The target is a KIB1-4 beta-propeller domain-containing protein from Brassicaceae.

Target sequence: MYRSVDERWTDLEITPDSFFEGIVSFKGKFYAIDRHTGKTTVAEPTLEVNTFQRSRPCDKTRKRWLVTSRDKLLLVEMCTKNRYDFHIPNIREKKIWFEISELDEERNDWDQVEDVDGRVLFLEHHCSFSCLASEIPGFRANSIIFHGHLGRI

Starting binder sequence: MRRVKIQIYEADTGEILLIRIVLVNDDGEVVAAEGGSPYFQVPINVTSGFVMRVLEEEEVDELEQ

Predicted structure:
């Protein structure tokens, strides 16, 4: 089917399949995660838009959050794996864990980290944030507080 | 819609962290929780992940309550 160059560029800029949850401002740029593809979109103040995906293989269907933490931007992914117990048939189990990654701005990539510098990450539907555990009583350092979404059951 | 009783336990120790009844829509998403806080606190390190086990499950008609 024939399409003009102008129509092609317009279609690429405005795609109905793109959907962003949680836009985060970080060091003068805007970051968002595409809900359907898991790709990271970064927008410059000049309105130039780029996308990149983590170099390590990842499940596109993971639930994801962007969290700023001092001078770092973190990607939090909820990971799941179905489990079966051969000794107890018909029991459905799902292992759930979180993988945290830090933005490498020079490489446009996400590097996995093992802790978050003593902070607590609060994962919210529209606005996730972090706090030092030492500044808020009753919260364990290097932990996540999240609401409700346990993956598909 | 399904009414599902779940148990969550820490993967490394088997410690039961909670038992909760949730309502799950036809897409498999939790839309409500009964009898407890909807928030969870878990440590970040991967080795201490947790396991969700379905204990009971029954189909219910969707009700506007």
């Amino acid at each position: 089917m024939y399409r003009s160059v102008d129509e092609r560029w317009t279609d690429l800029e405005i795609t109905p399949d793109s959907f962003f949850e949680g836009i985060v401002s970080f060091k003068g740029k805007f970051y968002a995660i595409d809900r359907h593809t898991g790709k990271t979109t970064v927008a410059e103040p000049t309105l130039e838009v780029n996308t990149f995906q983590r170099s390590r293989p990842c499940d596109k269907t993971r639930k994801r959050w962007l969290v700023t933490s001092r001078d770092k931007l973190l990607l939090v992914e909820m990971c799941t794996k179905n489990r079966y117990d051969f000794h107890i048939p018909n029991i459905r189990e799902k292992k759930i864990w979180f993988e945290i990654s830090e933005l490498d701005e020079e490489r446009n990539d996400w590097d996995q980290v093992e802790d978050v510098d003593g902070r607590v990450l609060f994962l919210e539907h529209h606005c996730s944030f972090s706090c030092l555990a030492s500044e808020i009583p009753g919260f364990r350092a290097n932990s996540i507080i999240f609401h409700g979404h346990l993956g598909r059951i | 819609m399904r009414r599902v009783k779940i148990q969550i336990y820490e993967a490394d120790t088997g410690e039961i962290l909670l038992i909760r009844i949730v309502l799950v829509n036809d897409d498999g998403e939790v839309v409500a929780a009964e009898g407890g806080s909807p928030y969870f606190q878990v440590p970040i390190n991967v080795t201490s992940g947790f396991v969700m086990r379905v204990l009971e499950e029954e189909e219910v008609d969707e009700l506007e309550q």

All structures and binding effects here are computed estimates that await experimental confirmation.

## R2M and Y39E

The first variant applies R2M and Y39E to the starting binder, which serves as the reference until a variant displaces it. Binder R2 lies near the like-charged target R92 and hydrogen-bonds to the target's I153 backbone, while binder Y39 rests against target I145, F146 and H147.

The change is predicted to hurt binding severely and is dropped. No reliable bound arrangement emerges. Trading an aromatic ring for a carboxylate on a largely nonpolar patch could be responsible, but R2M may contribute.

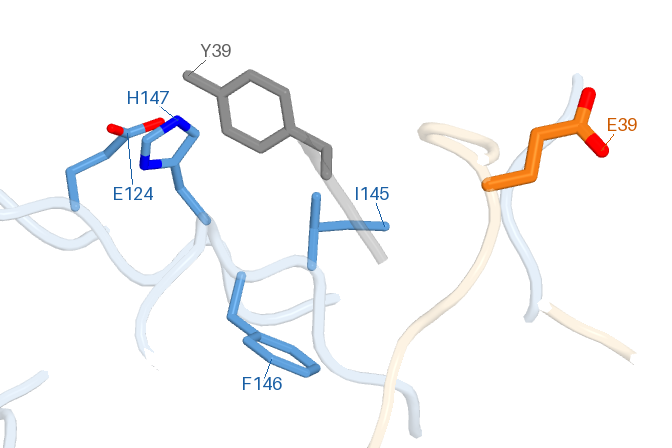
Y39E overlaid on the earlier pose near target I145, F146 and H147, with the old side chain gray, the new one orange and target residues blue. Only one of the repeated predictions is pictured each time, with dashes for its possible hydrogen bonds; the text follows the consensus of the predictions, so the two can differ.

## I44V and V54I

Both replacements lie in binder strands. I44, in strand 4, occupies a pocket formed by target I100, V116 and N142 to I144. V54, in strand 5, touches target R92 and pairs with its backbone.

The pair appears beneficial to predicted binding, and this variant becomes the reference. V44 keeps the same partners, while I54 also reaches target I153. Both remain beta-branched, which suits strands, and either may improve the fit.

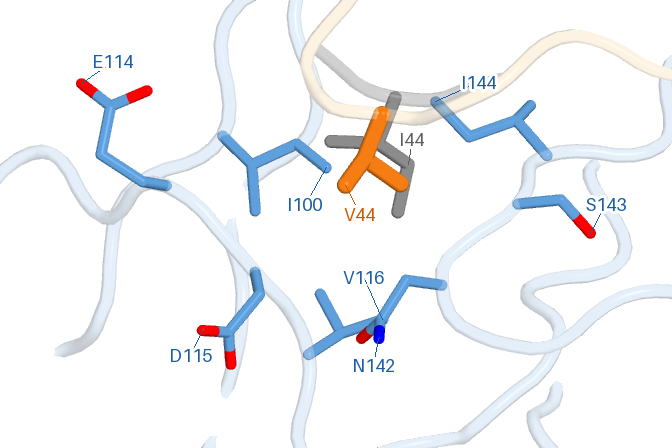
I44V among target I100, V116, N142, S143 and I144.

## V44W and I54Y

These replacements put aromatic rings at the same binder positions, where valine sits by target I100 and V116 and isoleucine by target R92 and I153.

The variant is expected to bind less strongly than the reference and is set aside. W44 extends to target E114 and D115, and Y54 to target K94, but binder F40 and M52 lose touch with target L150 and I153, respectively. The added bulk may disturb neighboring packing.

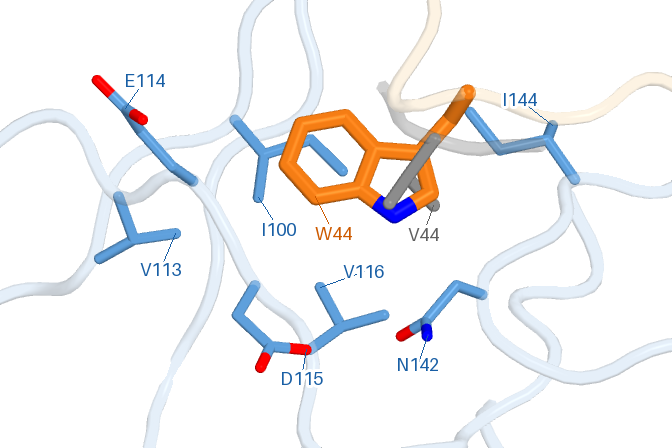
V44W beside target I100, E114, D115 and V116.

## I19V and L55I

Binder I19, in strand 2, and L55, in strand 5, have no persistent contact with the target.

Applied to the reference, these replacements favor binding in the model, and both are carried forward. Neither new residue engages the target. Binder V4, I6 and V24 now meet target L150, while several contacts elsewhere lapse. An indirect effect on the binder's sheet is possible, but the contacts offer no clear explanation.

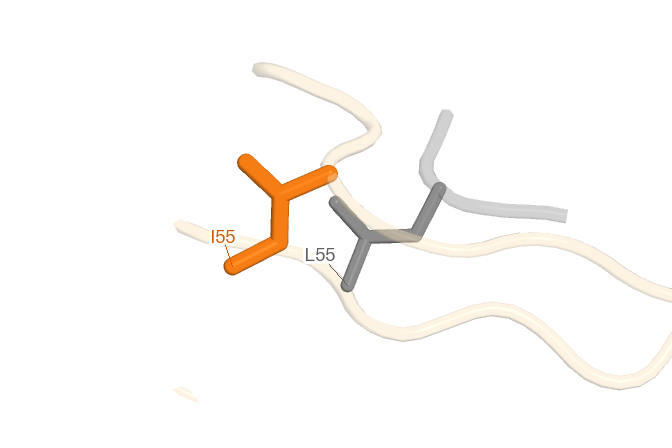
L55I, with no target residue close enough to draw.

## V44I

This replacement restores the original isoleucine. Binder V44 currently touches target I100 and N142 to I144.

The change is predicted to hurt binding, so valine stays. I44 adds contact with target V116, and binder P43 meets target R140, so lost contacts do not explain the result. The smaller side chain may fit this arrangement better, which suggests that I44V contributed to the earlier gain.

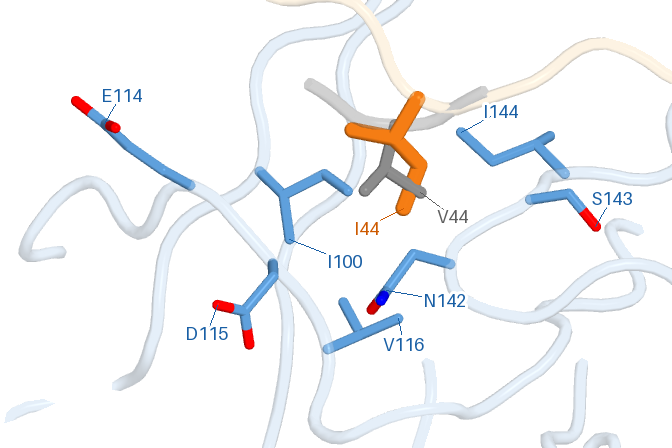
V44I near target I100, V116, N142 and I144.

## P43Q

Binder P43, in strand 4, only grazes target N142 and S143.

P43Q appears beneficial to computed binding and enters the reference. Glutamine lies against target F139, R140, S143 and I145, hydrogen-bonding with S143 and the R140 backbone. Proline lacks a backbone NH and fits strands poorly, so its removal may matter as much as the new amide.

The binder also repositions, with strand 4 sliding two residues along the target. Binder V46 takes over the pocket at target I100 and V116, and V44 moves beside target F98. Binder E10 forms a salt bridge with target R140, and binder R20 meets target L150.

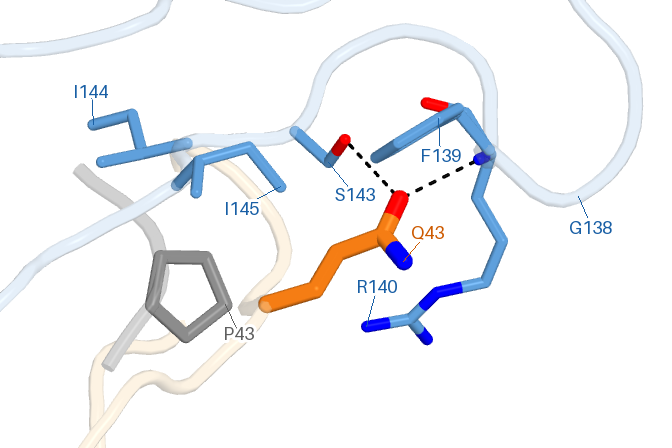
P43Q near target F139, R140, S143 and I145, with the old binder overlaid on the new pose.

## R20I

Binder R20, in strand 2, leans against target L150.

The variant is expected to bind about as strongly as the reference and is not retained. Isoleucine preserves the contact, although binder V44 and V46 lose some packing. Target L150 probably needs only a hydrocarbon surface, which arginine's stem also supplies.

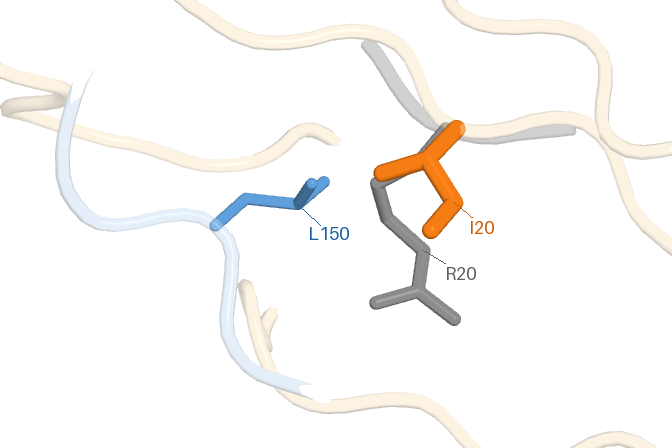
R20I beside target L150.

## Q7E

Binder Q7, in strand 1, has no lasting partner on the target.

Applied to the reference, Q7E is binding-neutral in the prediction and is left out. Glutamate finds no partner either, so its charge probably matters little. The salt bridge from binder E57 to target R92 lapses as other peripheral contacts form.

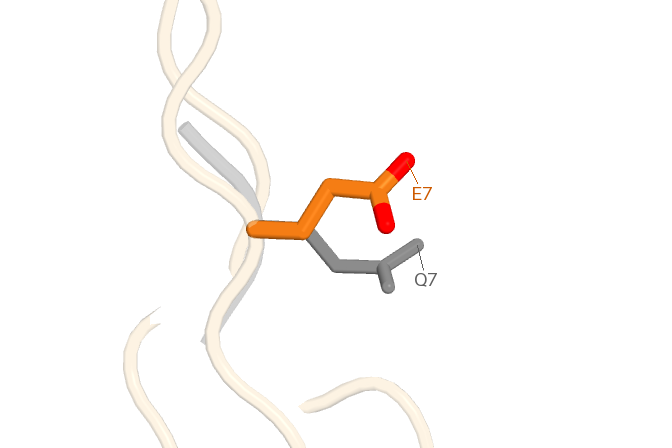
Q7E, with no target residue within drawing range.

## E10D and I21T

Binder E10, in strand 1, pairs with the charge of target R140, whereas I21, in strand 2, stays clear of the target.

The change is predicted to be neutral for binding, and the reference stands. Neither new residue holds a contact. The shorter aspartate presumably cannot reach target R140, which hydrogen-bonds with binder N45 instead. The salt bridge seems dispensable.

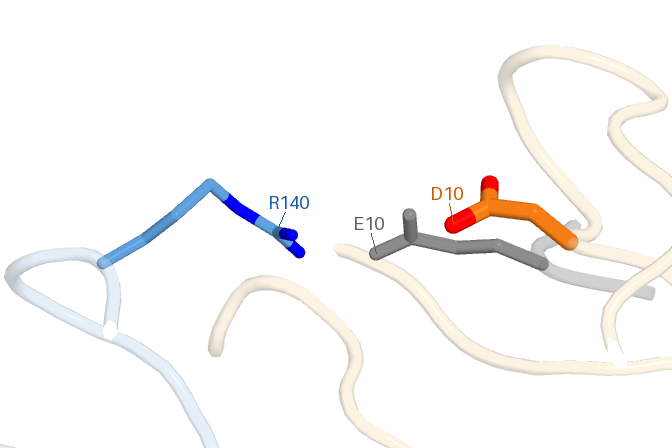
E10D near target R140.

## A11W and G28A

Both replacements fall in binder loops. A11 brushes target K95, and G28 shares a backbone hydrogen bond with target I153.

The pair appears inconsequential for modelled binding and is not adopted. W11 lies against target K95 and W97, but A28 loses the backbone bond and only skims target G151. A gain and a loss may cancel, or both may be minor.

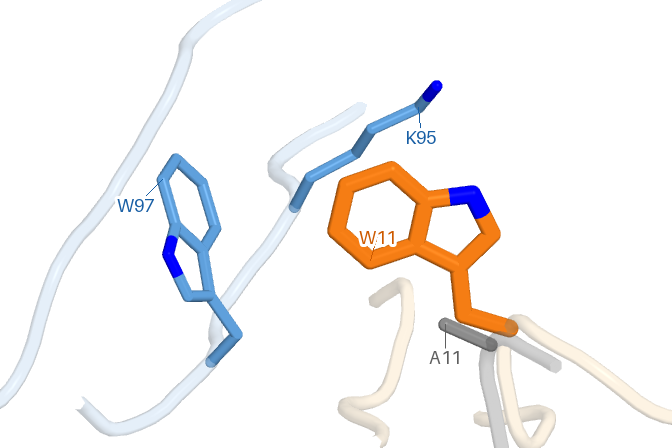
A11W beside target K95 and W97.

## Q43R and F50K

Binder Q43 hydrogen-bonds with target R140 and S143. Binder F50, in strand 5, nestles against target I96, F98 and F146 and pairs with the I96 backbone.

The variant is expected to bind far less strongly than the reference and is discarded. The binder moves, R43 faces the like charge of target R140, and K50 retains only the backbone bond. Repulsion and lost hydrophobic packing are both plausible causes.

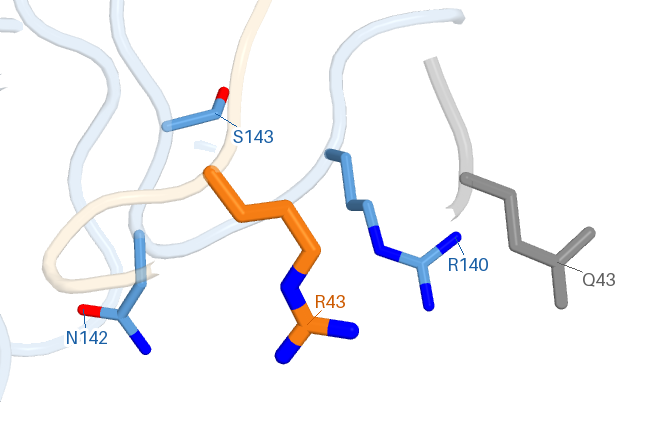
Q43R near target R140, N142 and S143, with the old binder overlaid on the new pose.

## V22A and M52D

Binder V22, in strand 2, lightly touches target L150 and I153. Binder M52, in strand 5, contacts target L150 and pairs with the target's K94 backbone.

Applied to the reference, the pair is computed to be binding-neutral and is not kept. A22 is out of contact, while D52 keeps the backbone bond and touches target I153. Tolerance of a charge suggests that position 52 contributes mainly through its backbone.

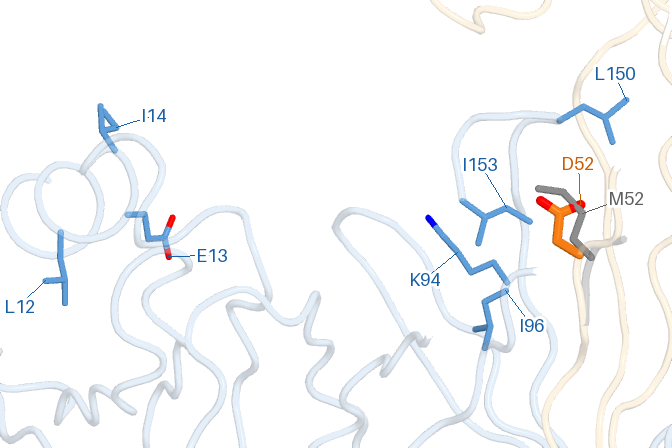
M52D near target K94, I96, L150 and I153.

## P38N and F50H

Binder P38, in a loop, rests on target H149 and bonds to the target's L150 backbone. Binder F50 covers target I96, F98 and F146.

The change is predicted to hurt binding and is rejected. The binder resettles, with N38 pairing with target G148 instead. H50 hydrogen-bonds to the target's I96 backbone but loses the hydrophobic contacts. A polar ring may suit this patch poorly, although P38N could share responsibility.

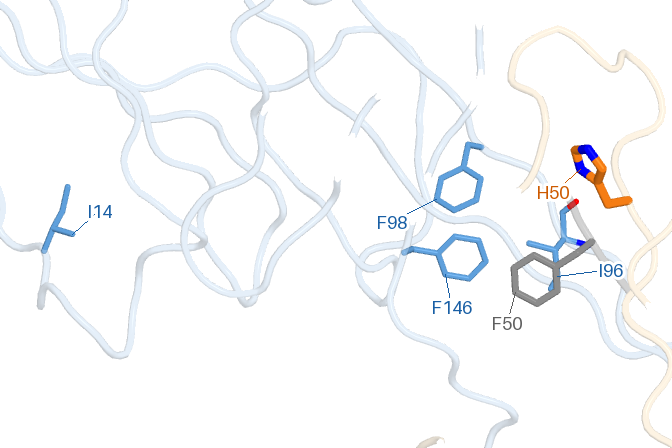
F50H beside target I96, F98 and F146.

## F40L and S48I

Binder F40, in strand 4, spreads across target F146 and G148 to L150. Binder S48, in a loop, sits at the fringe of target K95 and W97.

The pair appears detrimental to predicted binding, leaving the reference unchanged. L40 keeps its backbone bond but packs only against target F146 and L150, and I48 finds no partner. Leucine may cover this surface less well than a flat ring, though the loop replacement may also count.

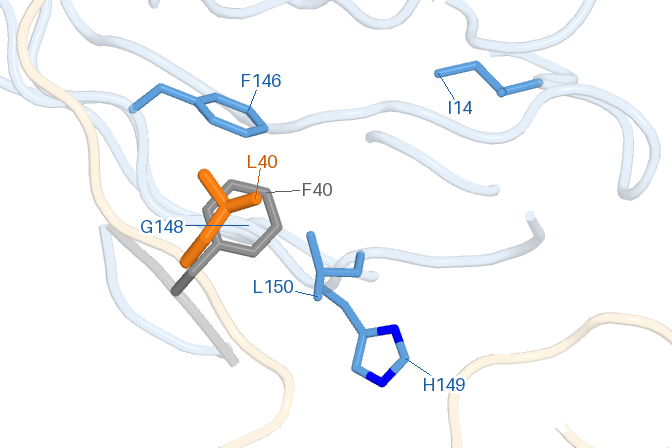
F40L near target F146, G148, H149 and L150.

## V4I and V46M

Binder V4, in strand 1, just reaches target I153. The binder's loop residue V46 fills the pocket at target I100, V116 and N142 to I144.

The variant is expected to bind about as strongly as the reference and goes no further. I4 makes no lasting contact, while M46 keeps most partners and extends to target E114 and D115. The pocket seems to accept a flexible, longer chain without rewarding it.

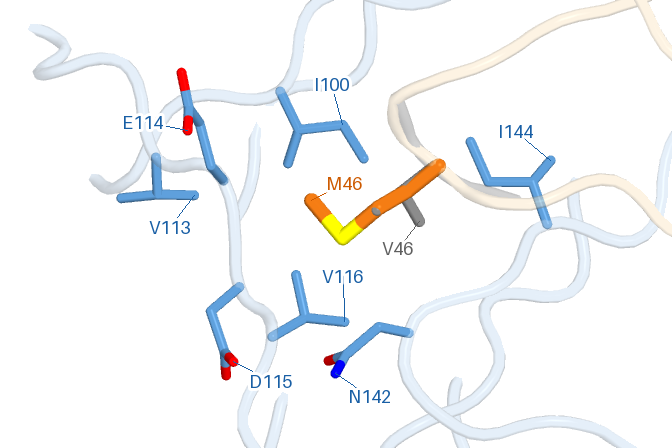
V46M among target I100, E114, D115, V116 and I144.

## E10K and N45S

Binder E10 forms the salt bridge with target R140, and binder N45, in strand 4, hydrogen-bonds to the target's N142 backbone.

Applied to the reference, these replacements strongly disfavor modelled binding and are dropped. Both interactions vanish, S45 only brushes target E114, and the binder changes position. Since losing the bridge was tolerated with E10D, charge reversal near target R140 or loss of the asparagine's bond is a likelier cause.

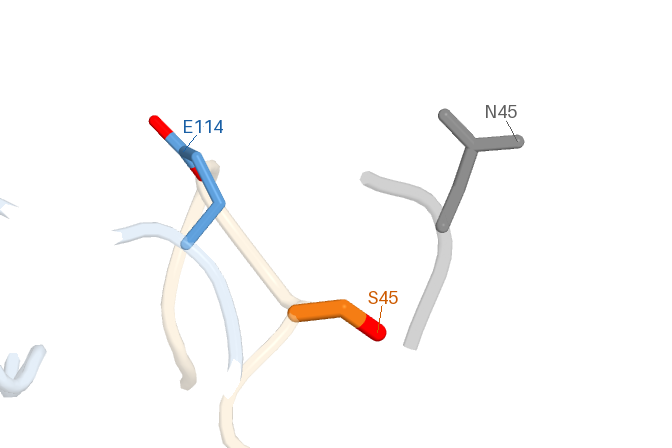
N45S near target E114, with the old binder overlaid on the new pose.

## D27N

The binder's loop residue D27 hydrogen-bonds to target R152 through its backbone.

The change is predicted to be neutral for binding, and aspartate remains. Asparagine makes the same bond, which presumably does not depend on side-chain charge.

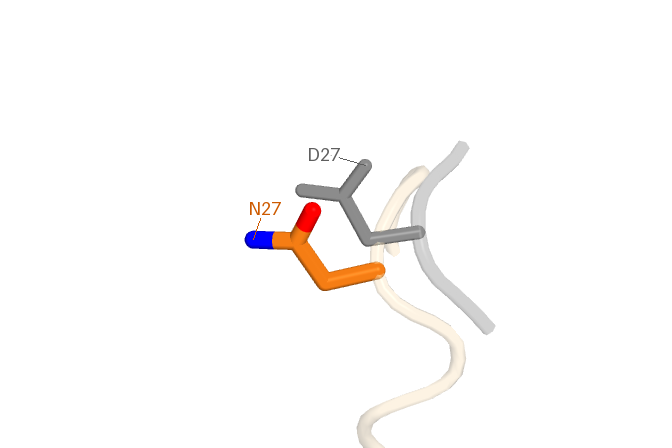
D27N, with no target residue near enough to show.

## N45I and F50D

Binder N45 bonds to the target's N142 backbone, and binder F50 sits on target I96, F98 and F146.

The pair appears highly detrimental to computed binding and is discarded. I45 touches target R140, and D50 lies by target K95. Strand 5 slips out of register, so binder M52 now pairs with target I96. A carboxylate is probably too costly to bury in that patch, though the lost N45 bond may also matter.

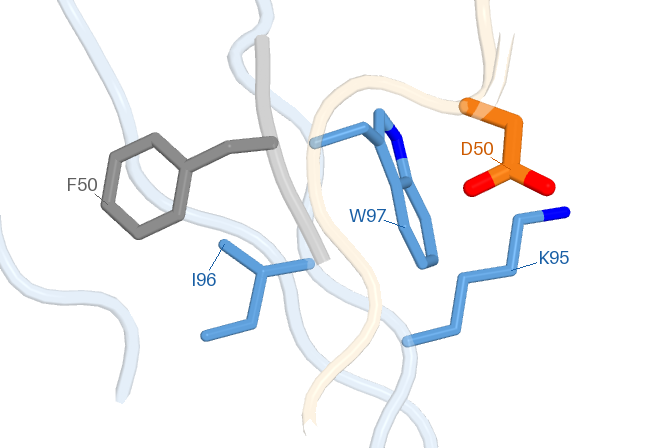
F50D near target K95, I96 and W97, with the old binder overlaid on the new pose.

## E57Q

Binder E57, in strand 5, forms a salt bridge with target R92.

The variant is expected to bind about as strongly as the reference and is not adopted. Glutamine hydrogen-bonds to the target's N90 backbone instead. As with Q7E, this peripheral charge pair seems expendable.

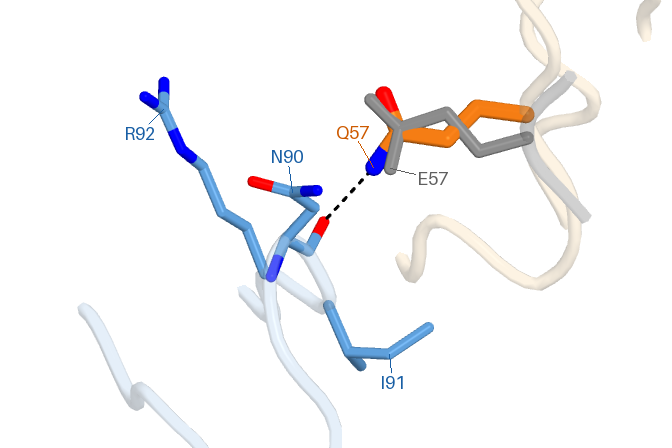
E57Q near target N90, I91 and R92.

## What the target favors

The best design carries I19V, P43Q, I44V, V54I and L55I. It is predicted to bind far better than the starting binder, with a confidently modelled interface.

Final binder sequence: MRRVKIQIYEADTGEILLVRIVLVNDDGEVVAAEGGSPYFQVQVNVTSGFVMRIIEEEEVDELEQ

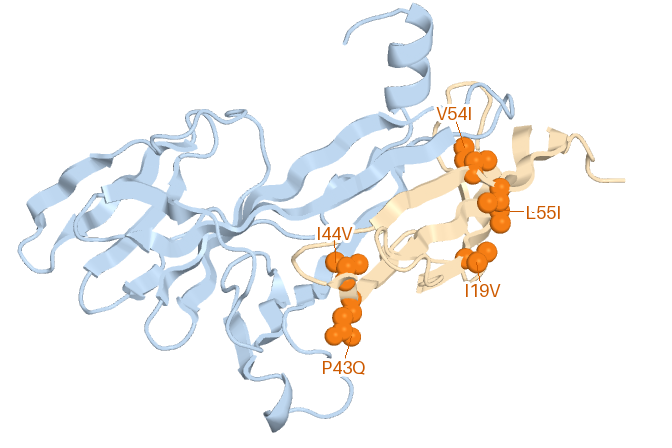
The final complex, with the target pale blue, the binder pale orange and side chains that differ from the start as orange spheres.

The predictions favor a binder that pairs backbones with two stretches of the target: strand 4 and its flanking loops along target N142 to L150, and strand 5 along target R92 to I96. They favor phenylalanine at binder 50, over target I96, F98 and F146, and at binder 40, near target F146 and L150, although neither was replaced alone. Aliphatic side chains suit binder 44, 46 and 54, with valine or methionine serving in the pocket at target I100 and V116. Near target R140 to S143, neutral amides at binder 43 and 45 supply hydrogen bonds. Binder 7, 20, 27, 52 and 57 look more permissive.

The same predictions argue against proline at binder 43, polar or charged residues at 50, positive charge facing target R140, and large rings at 44 and 54 together. Most of these cautions come from paired replacements, so they are inferences about the individual positions.